Scientist: The target is the DUF1330 domain-containing protein from Methylorubrum extorquens: MAKGFWIVRVDVSDAEAYKAYAAANGAAFARFGGRFLVRGGAFEAVAGQARARNVIVEFPSYDDALACWNSDLYQSARALQKGGAEADILVIEGYDGPQPVVSEPSPMPGTASE

The starting nanobody, numbered sequentially, is: QVQLVESGGGLVQAGGSLRLSCAASGRTFKNYNMGWFRQAPGKERDIVAAIIPGLLDIYYADSVKGRFTISRDNAKNTVYLQMNSLKPEDTAVYYCNAGSGDDPIEEVFSSWGQGTQVTVSS

A model of the two together, with the target as the first chain:
């Protein structure tokens, strides 16, 4: 079963309100099996625009990730932000398919010199 | 790779002030946590202060609250530690560090400077 994820990009404008939210949100993540893979990590904006804080949470499944977002437990914590943060957030399914591999180029048939 | 250079240490009498600087080169640090740590002889390296820009937050150890001020000049890629009302207990080598994550008291090993000695005489 593929994992589910939150990808969260945030600009915080009220540090005290955001700290209250952050202190409260762990209960929801624990309830739905959420695990931080990225939590405010250092970053380089190598192309395009980046928000100041970036978070990735892994869940056992897409359904668990979405259930966490829709839960009263999480939404009560989120309300503590009181508009002190602006975010782009998505819930997304992981990928369990084949990964890229290194392959050697094959000689082209028929590319002999004339 | 990031290079960090601490400066501004020295010998000062108790009650005096010093300002430490940490100049960073090689990368833009506005998106990194920046912190000051110190290590006294025979002791472990302890966090003193940190700036967590993604949270708009500043951390101070209890032993320095109200006496030390951390600040950042993103245009110069430099972090400062203003140390006022210095005590003999503040004697240590002070290190600048660049790191990541939300916990300012967790030791971060992504990049360290060589340190600057601060000695406070009674």
């Amino acid at each position: 079963m593929a994992k589910g994820f939150w990808i969260v990009r945030v600009d915080v404008s009220d540090a005290e309100a955001y700290k209250a939210y952050a202190a409260a949100n762990g209960a929801a993540f624990a309830r739905f099996g959420g695990r931080f893979l990225v939590r405010g990590g250092a970053f380089e904006a190598v192309a395009g625009q980046a928000r100041a804080r970036n978070v990735i949470v892994e869940f056992p499944s897409y359904d668990d990730a979405l259930a966490c977002w829709n839960s009263d437990l999480y939404q009560s914590a989120r309300a503590l932000q009181k508009g002190g943060a602006e975010a782009d957030i998505l819930v997304i399914e992981g990928y369990d398919g084949p990964q890229p591999v290194v392959s050697e180029p094959s000689p082209m048939p028929g590319t002999a010199s004339e | 790779q990031v290079q960090l250079v601490e400066s501004g240490g020295g010998l000062v009498q108790a009650g005096g002030s010093l300002r430490l600087s940490c100049a960073a080169s090689g990368r833009t640090f506005k998106n990194y946590n920046m912190g000051w740590f110190r290590q006294a002889p025979g002791k472990e390296r302890d966090i003193v202060a940190a700036i967590i820009p993604g949270l708009l937050d500043i951390y101070y150890a209890d032993s320095v609250k109200g006496r030390f001020t951390i600040s950042r000049d993103n245009a110069k890629n430099t972090v400062y530690l203003q140390m006022n009302s210095l005590k003999p207990e503040d004697t240590a080598v002070y290190y600048c560090n660049a790191g990541s994550g939300d916990d300012p008291i967790e030791e971060v090993f992504s990049s360290w400077g060589q340190g600057t000695q601060v000695t406070v005489s009674s």

Colleague: All structures here, and all verdicts on whether binding rises, falls or holds, are computed rather than measured.

Scientist: The first step is L56G, in the binder's CDR2, where the leucine rests against the target's V12 and S13. What happens?

Colleague: It is predicted to diminish binding, and no reliable pose emerges. Glycine probably leaves nothing to reach V12.

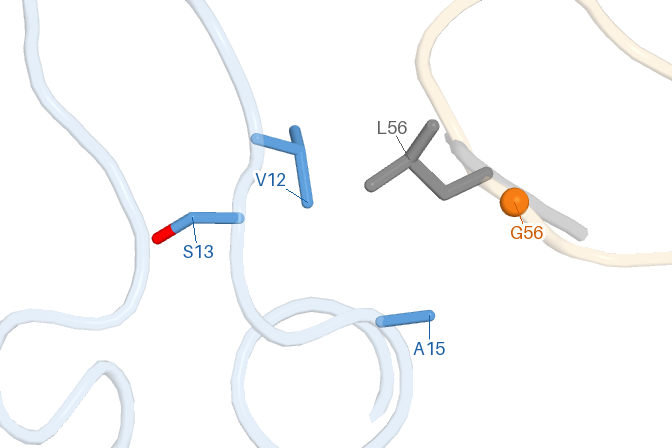
L56G near target V12, S13 and A15, overlaid on the earlier pose, with the old side chain gray, the new orange and target residues blue. Each close-up shows one of several predicted models, with close polar atoms joined by dashes; the text follows the consensus of the predictions, so the two can differ.

Scientist: What about N31T in CDR1, with L55Y and L56I in CDR2? N31 touches target F43, L55 meets Y18 and R53, and L56 meets V12 and S13.

Colleague: The modelled interface deteriorates. The binder's placement is uncertain, so no single substitution can be blamed.

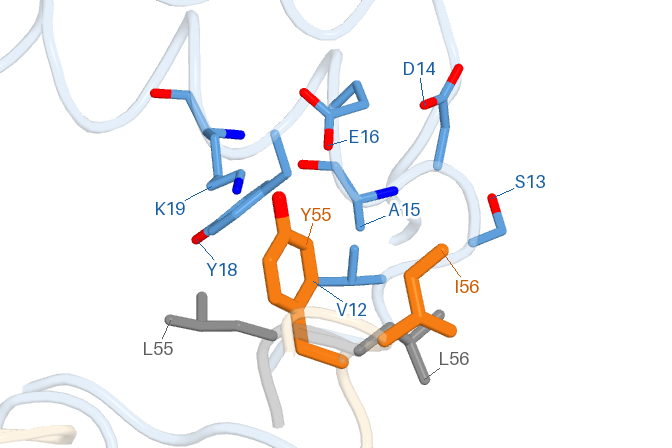
L55Y and L56I near target V12, S13 and Y18, overlaid on the earlier pose.

Scientist: And G54R? This CDR2 glycine just grazes target V12, A52 and R53.

Colleague: That is predicted to be harmful, with no dependable pose. A long, positive side chain may be crowded here and repelled by target R53.

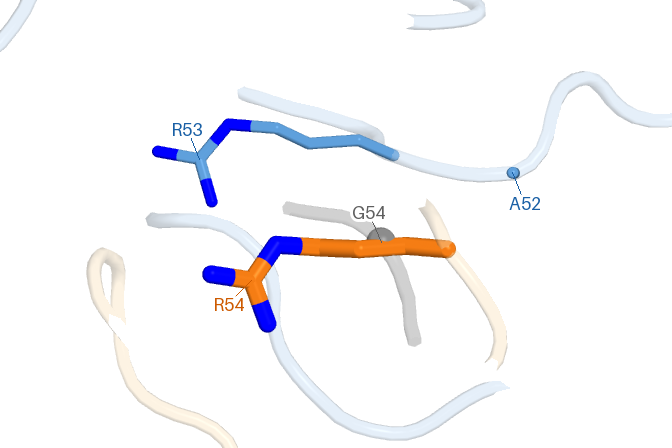
G54R beside target A52 and R53.

Scientist: Next, L56F joins G101A and D102N in CDR3. L56 lies against target V12 and S13, G101 hydrogen-bonds backbone to backbone with G40, and D102 forms salt bridges with R39 and R53.

Colleague: The modelled interaction gets weaker, and the pose is unresolved. Losing the charge facing those arginines is a plausible cause, though this step doesn't isolate it.

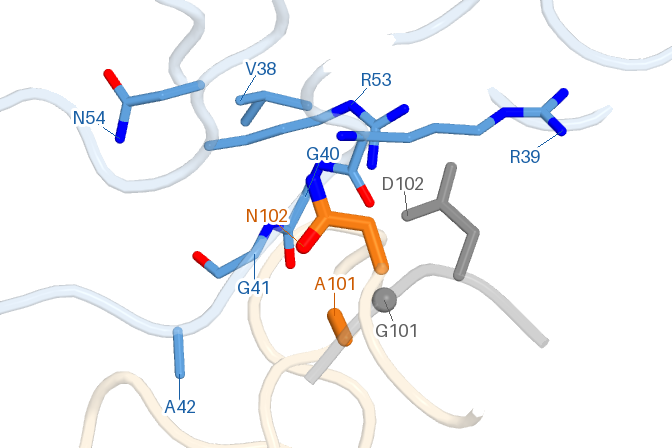
D102N and G101A near target R39, G40 and R53, overlaid on the earlier pose.

Scientist: What if D102T alone replaces that aspartate, which pairs with target R39 and R53?

Colleague: It is predicted to diminish binding. No trustworthy pose results, but neutral threonine cannot form salt bridges, which suggests the charge matters.

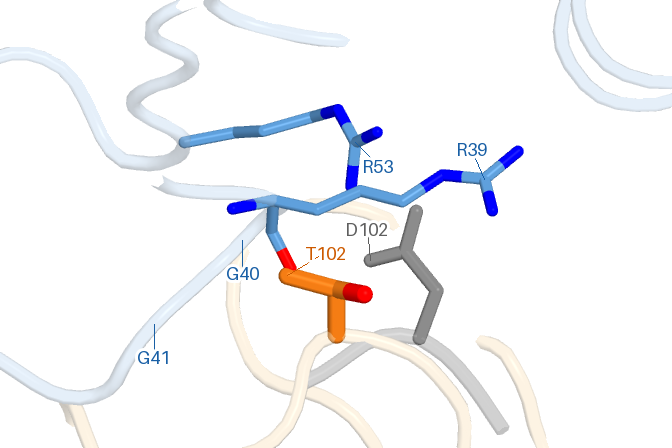
D102T near target R39 and R53, overlaid on the earlier pose.

Scientist: How about N31W, where the asparagine touches target F43?

Colleague: The modelled interface improves, and this becomes the baseline. Tryptophan keeps the F43 contact and also reaches target A52, its broad ring probably covering more of that nonpolar patch.

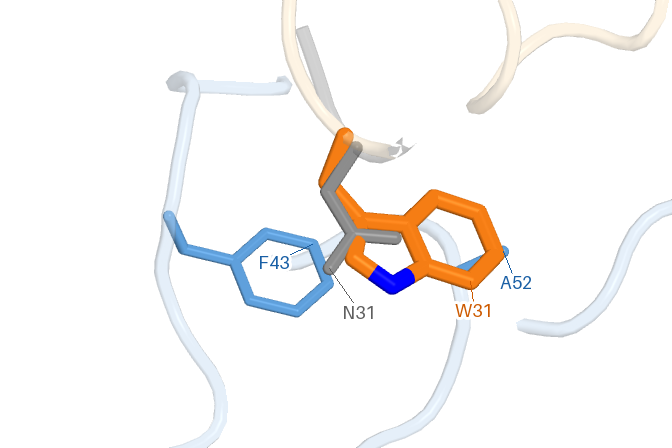
N31W beside target F43 and A52.

Scientist: Now G54N, L55R, L56Q and D57E, all in CDR2. G54 skims target V12, A52 and R53, L55 touches Y18 and R53, L56 touches V12 and S13, and D57 has a salt bridge to K19.

Colleague: The set is predicted to be very harmful, leaving no credible pose. An arginine near target R53 could be one problem among several.

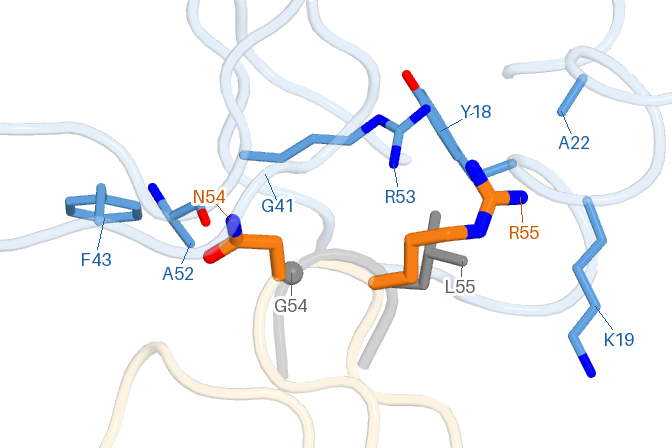
L55R and G54N near target Y18, K19 and R53, overlaid on the earlier pose.

Scientist: What does F29I do? That CDR1 phenylalanine has no lasting contact with the target.

Colleague: It is predicted to be harmless, with no clear gain, so the baseline stays. Isoleucine makes no steady contact either, which probably explains the indifference.

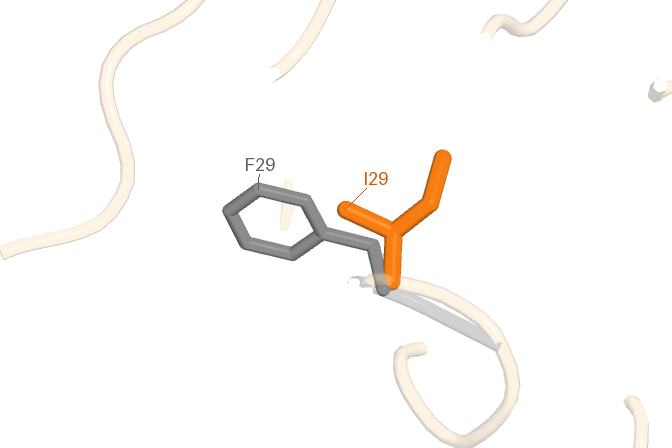
F29I, with no target residue close enough to draw.

Scientist: Take Y32H, G54I, L56F and D102E. Y32, in CDR1, leans on target A42, G54 brushes V12, A52 and R53, and L56 meets V12 and S13. D102 has its salt bridges and, in this baseline, a backbone hydrogen bond to R39.

Colleague: The modelled interaction gets much weaker. Keeping a negative charge at 102 does not save this combination, and without a reliable pose the cause stays open.

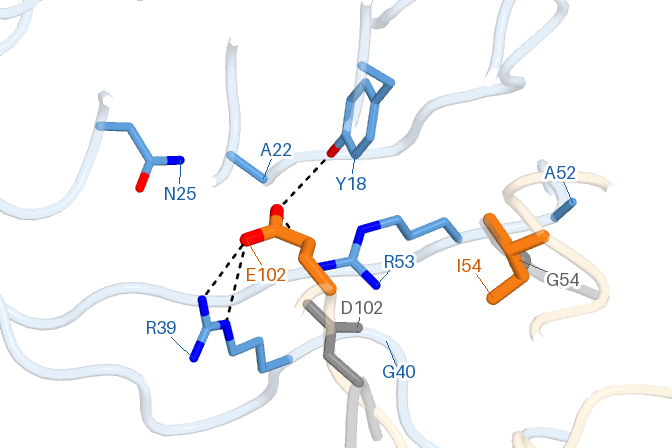
D102E and G54I near target R39, A52 and R53.

Scientist: And L56N alone, replacing the leucine against target V12 and S13?

Colleague: Predicted binding is about unchanged, so it isn't kept. Asparagine touches V12 and hydrogen-bonds to its backbone, while binder D57 gains contact with target A15. Binder D102 loses its packing and backbone bond with R39, so gains and losses may cancel.

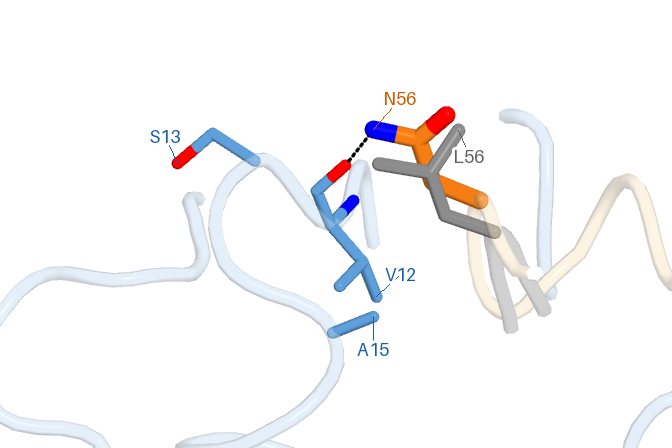
L56N beside target V12, S13 and A15.

Scientist: What about L56G, removing that same contact with V12 and S13, now with W31 present?

Colleague: It is predicted to diminish binding sharply, and the binder finds no convincing position. Position 56 seems to need a side chain that engages target V12, though not necessarily a hydrophobic one.

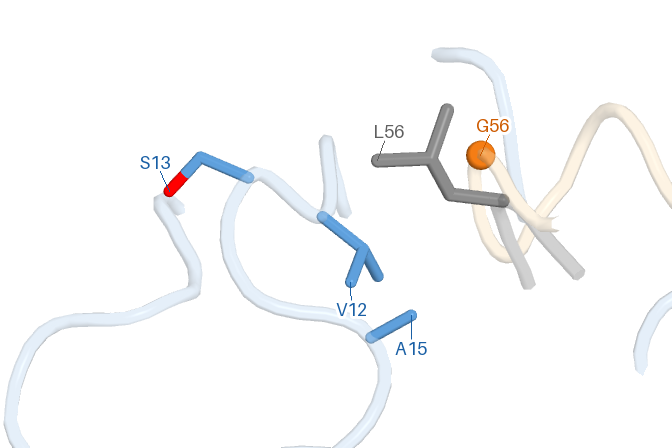
L56G beside target V12, S13 and A15.

Scientist: Suppose F29I, W31N, L56G and F109A come together. W31 covers target F43 and A52, and L56 meets V12 and S13. Neither F29 nor CDR3's F109 holds a steady contact.

Colleague: The modelled interface deteriorates badly, with no settled pose. L56G alone could account for that, and giving up the tryptophan probably adds to it.

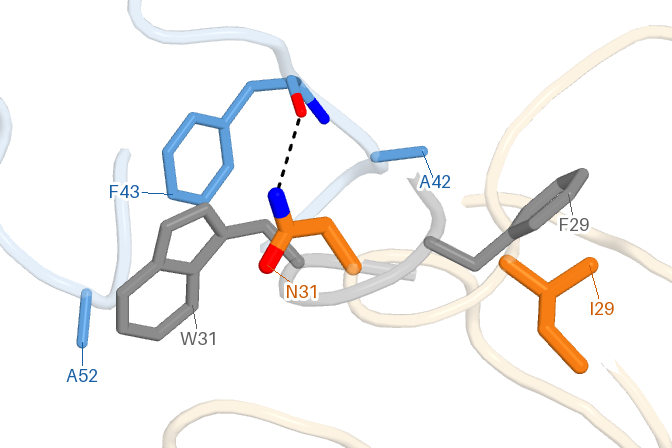
W31N and F29I, with target A42, F43 and A52.

Scientist: Then T28N, W31N, L55F and S110N? W31 sits on target F43 and A52, and L55 on Y18 and R53. T28 in CDR1 and S110 in CDR3 lack stable contacts.

Colleague: Together they are predicted to be very harmful, and the docking is uncertain. Undoing N31W likely contributes, but L55F's share is unknown.

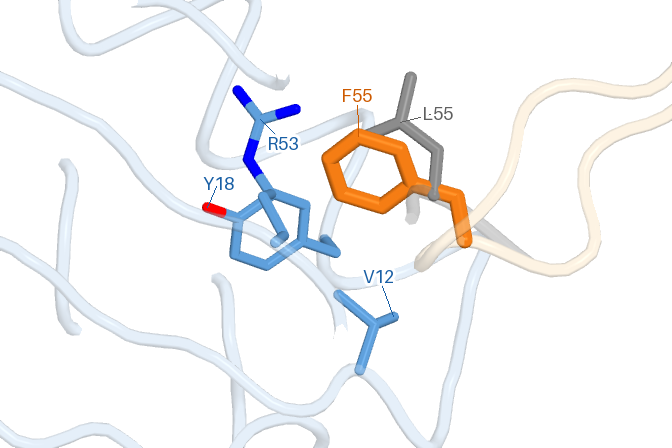
L55F near target V12, Y18 and R53, overlaid on the earlier pose.

Scientist: How do G54A, L55R, D57E and S100N fare? G54 grazes target V12, A52 and R53, L55 contacts Y18 and R53, and D57 pairs with K19. S100, in CDR3, hydrogen-bonds to the backbone of A42.

Colleague: The modelled interaction gets far weaker, without a dependable pose. L55R and D57E both recur from an earlier large loss, but neither appears alone.

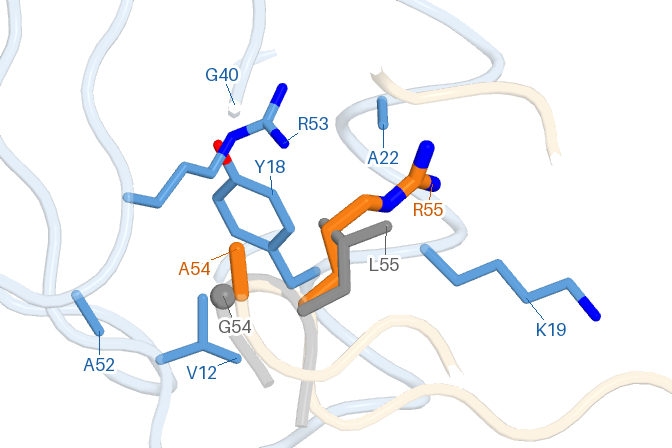
L55R and G54A near target Y18, A52 and R53.

Scientist: And G54N, L55I, S100A and D102Y? G54 and L55 lie by target R53, with L55 also on Y18. S100 bonds to A42, and D102 pairs with R39 and R53.

Colleague: They are predicted to diminish binding greatly. The pose is unclear, but alanine lacks serine's hydroxyl and tyrosine lacks aspartate's charge, so lost polar contacts are plausible culprits.

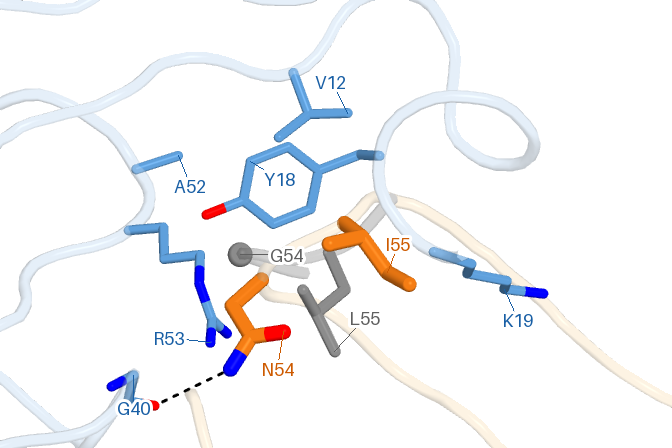
L55I and G54N near target Y18, A52 and R53.

Scientist: What about D57Y, at the salt bridge to target K19?

Colleague: The modelled interface deteriorates. Tyrosine only brushes K19, and binder D102 loses its backbone bond to target R39. The lysine apparently prefers a negative partner to an aromatic ring.

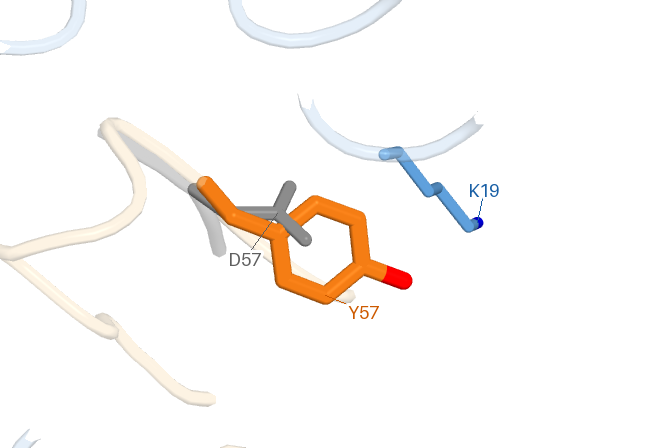
D57Y beside target K19.

Scientist: Consider G54S, L56N and V108I. G54 skims target V12, A52 and R53, L56 rests on V12 and S13, and V108 in CDR3 has no steady contact.

Colleague: This is predicted to boost binding, and all three enter the baseline. Serine nestles against target G40 and R53 and hydrogen-bonds to R53. N56 again touches V12 and bonds to its backbone, while I108 makes no lasting contact. Binder D57 gains target A15 but nears the like-charged E16, and D102 loses its packing and backbone bond with R39. Since L56N alone is neutral, serine is the likeliest contributor, though it isn't isolated.

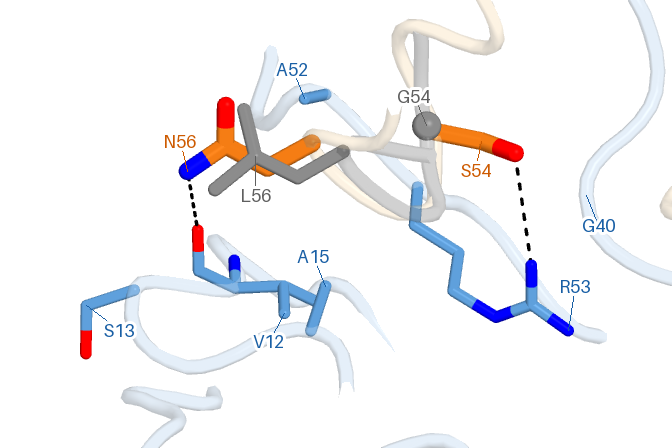
G54S and L56N near target V12, G40 and R53.

Scientist: What of F29I, L55M, D103G and I105L? L55 touches target Y18 and R53, while F29 and the CDR3 residues D103 and I105 have no stable contacts.

Colleague: The combination is predicted to be helpful and is kept. Methionine retains the Y18 and R53 contacts, and the other new residues still don't engage the target. Binder D102 regains its packing and backbone bond with R39. A neighboring glycine might let the loop settle, but the contacts don't show which substitution is responsible.

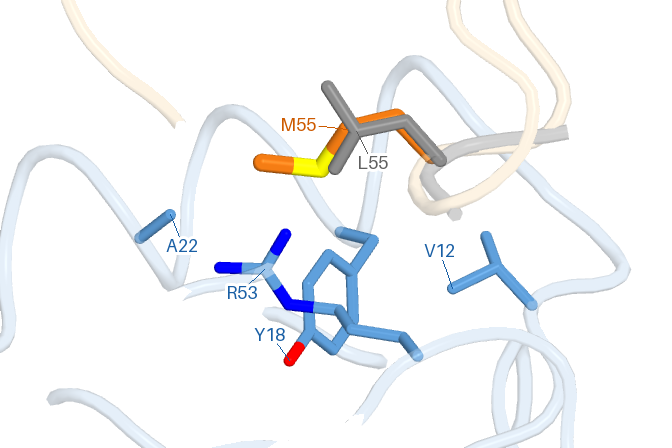
L55M near target Y18 and R53.

Scientist: Which design is best overall?

Colleague: That one, carrying F29I, N31W, G54S, L55M, L56N, D103G, I105L and V108I. It is predicted to bind far better than the start, with moderate confidence in the modelled interface.

Its sequence is: QVQLVESGGGLVQAGGSLRLSCAASGRTIKWYNMGWFRQAPGKERDIVAAIIPSMNDIYYADSVKGRFTISRDNAKNTVYLQMNSLKPEDTAVYYCNAGSGDGPLEEIFSSWGQGTQVTVSS

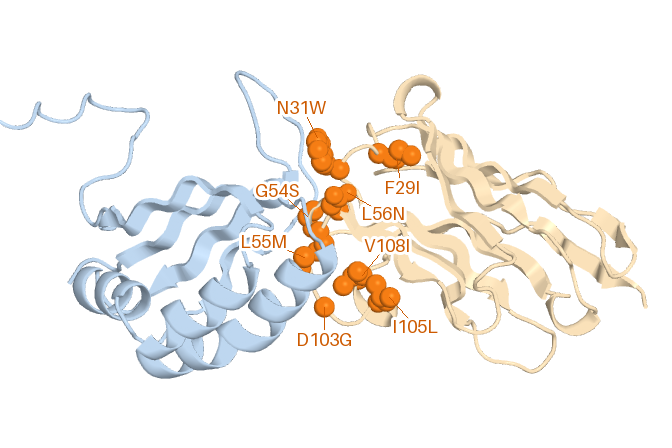
The final complex, with the target pale blue, the binder pale orange and side chains that differ from the start as orange spheres.

Scientist: So what does this target want from a binder?

Colleague: The predictions favor aspartate at binder position 102, facing target R39 and R53, and at 57, facing K19. They favor tryptophan at 31, over F43 and A52, and a side chain at 56 that engages V12, either leucine or asparagine. Leucine or methionine at 55 suits Y18 and R53, and a small, hydrogen-bonding serine at 54 appears to fit beside R53. The binder's Y32, S100 and G101 hold the target loop from G40 to A42, though none is varied alone.

The predictions argue against removing either aspartate's charge, putting glycine at 56 or placing arginine at 54. Changing several contact residues at once usually fares poorly, and it hides which substitution matters.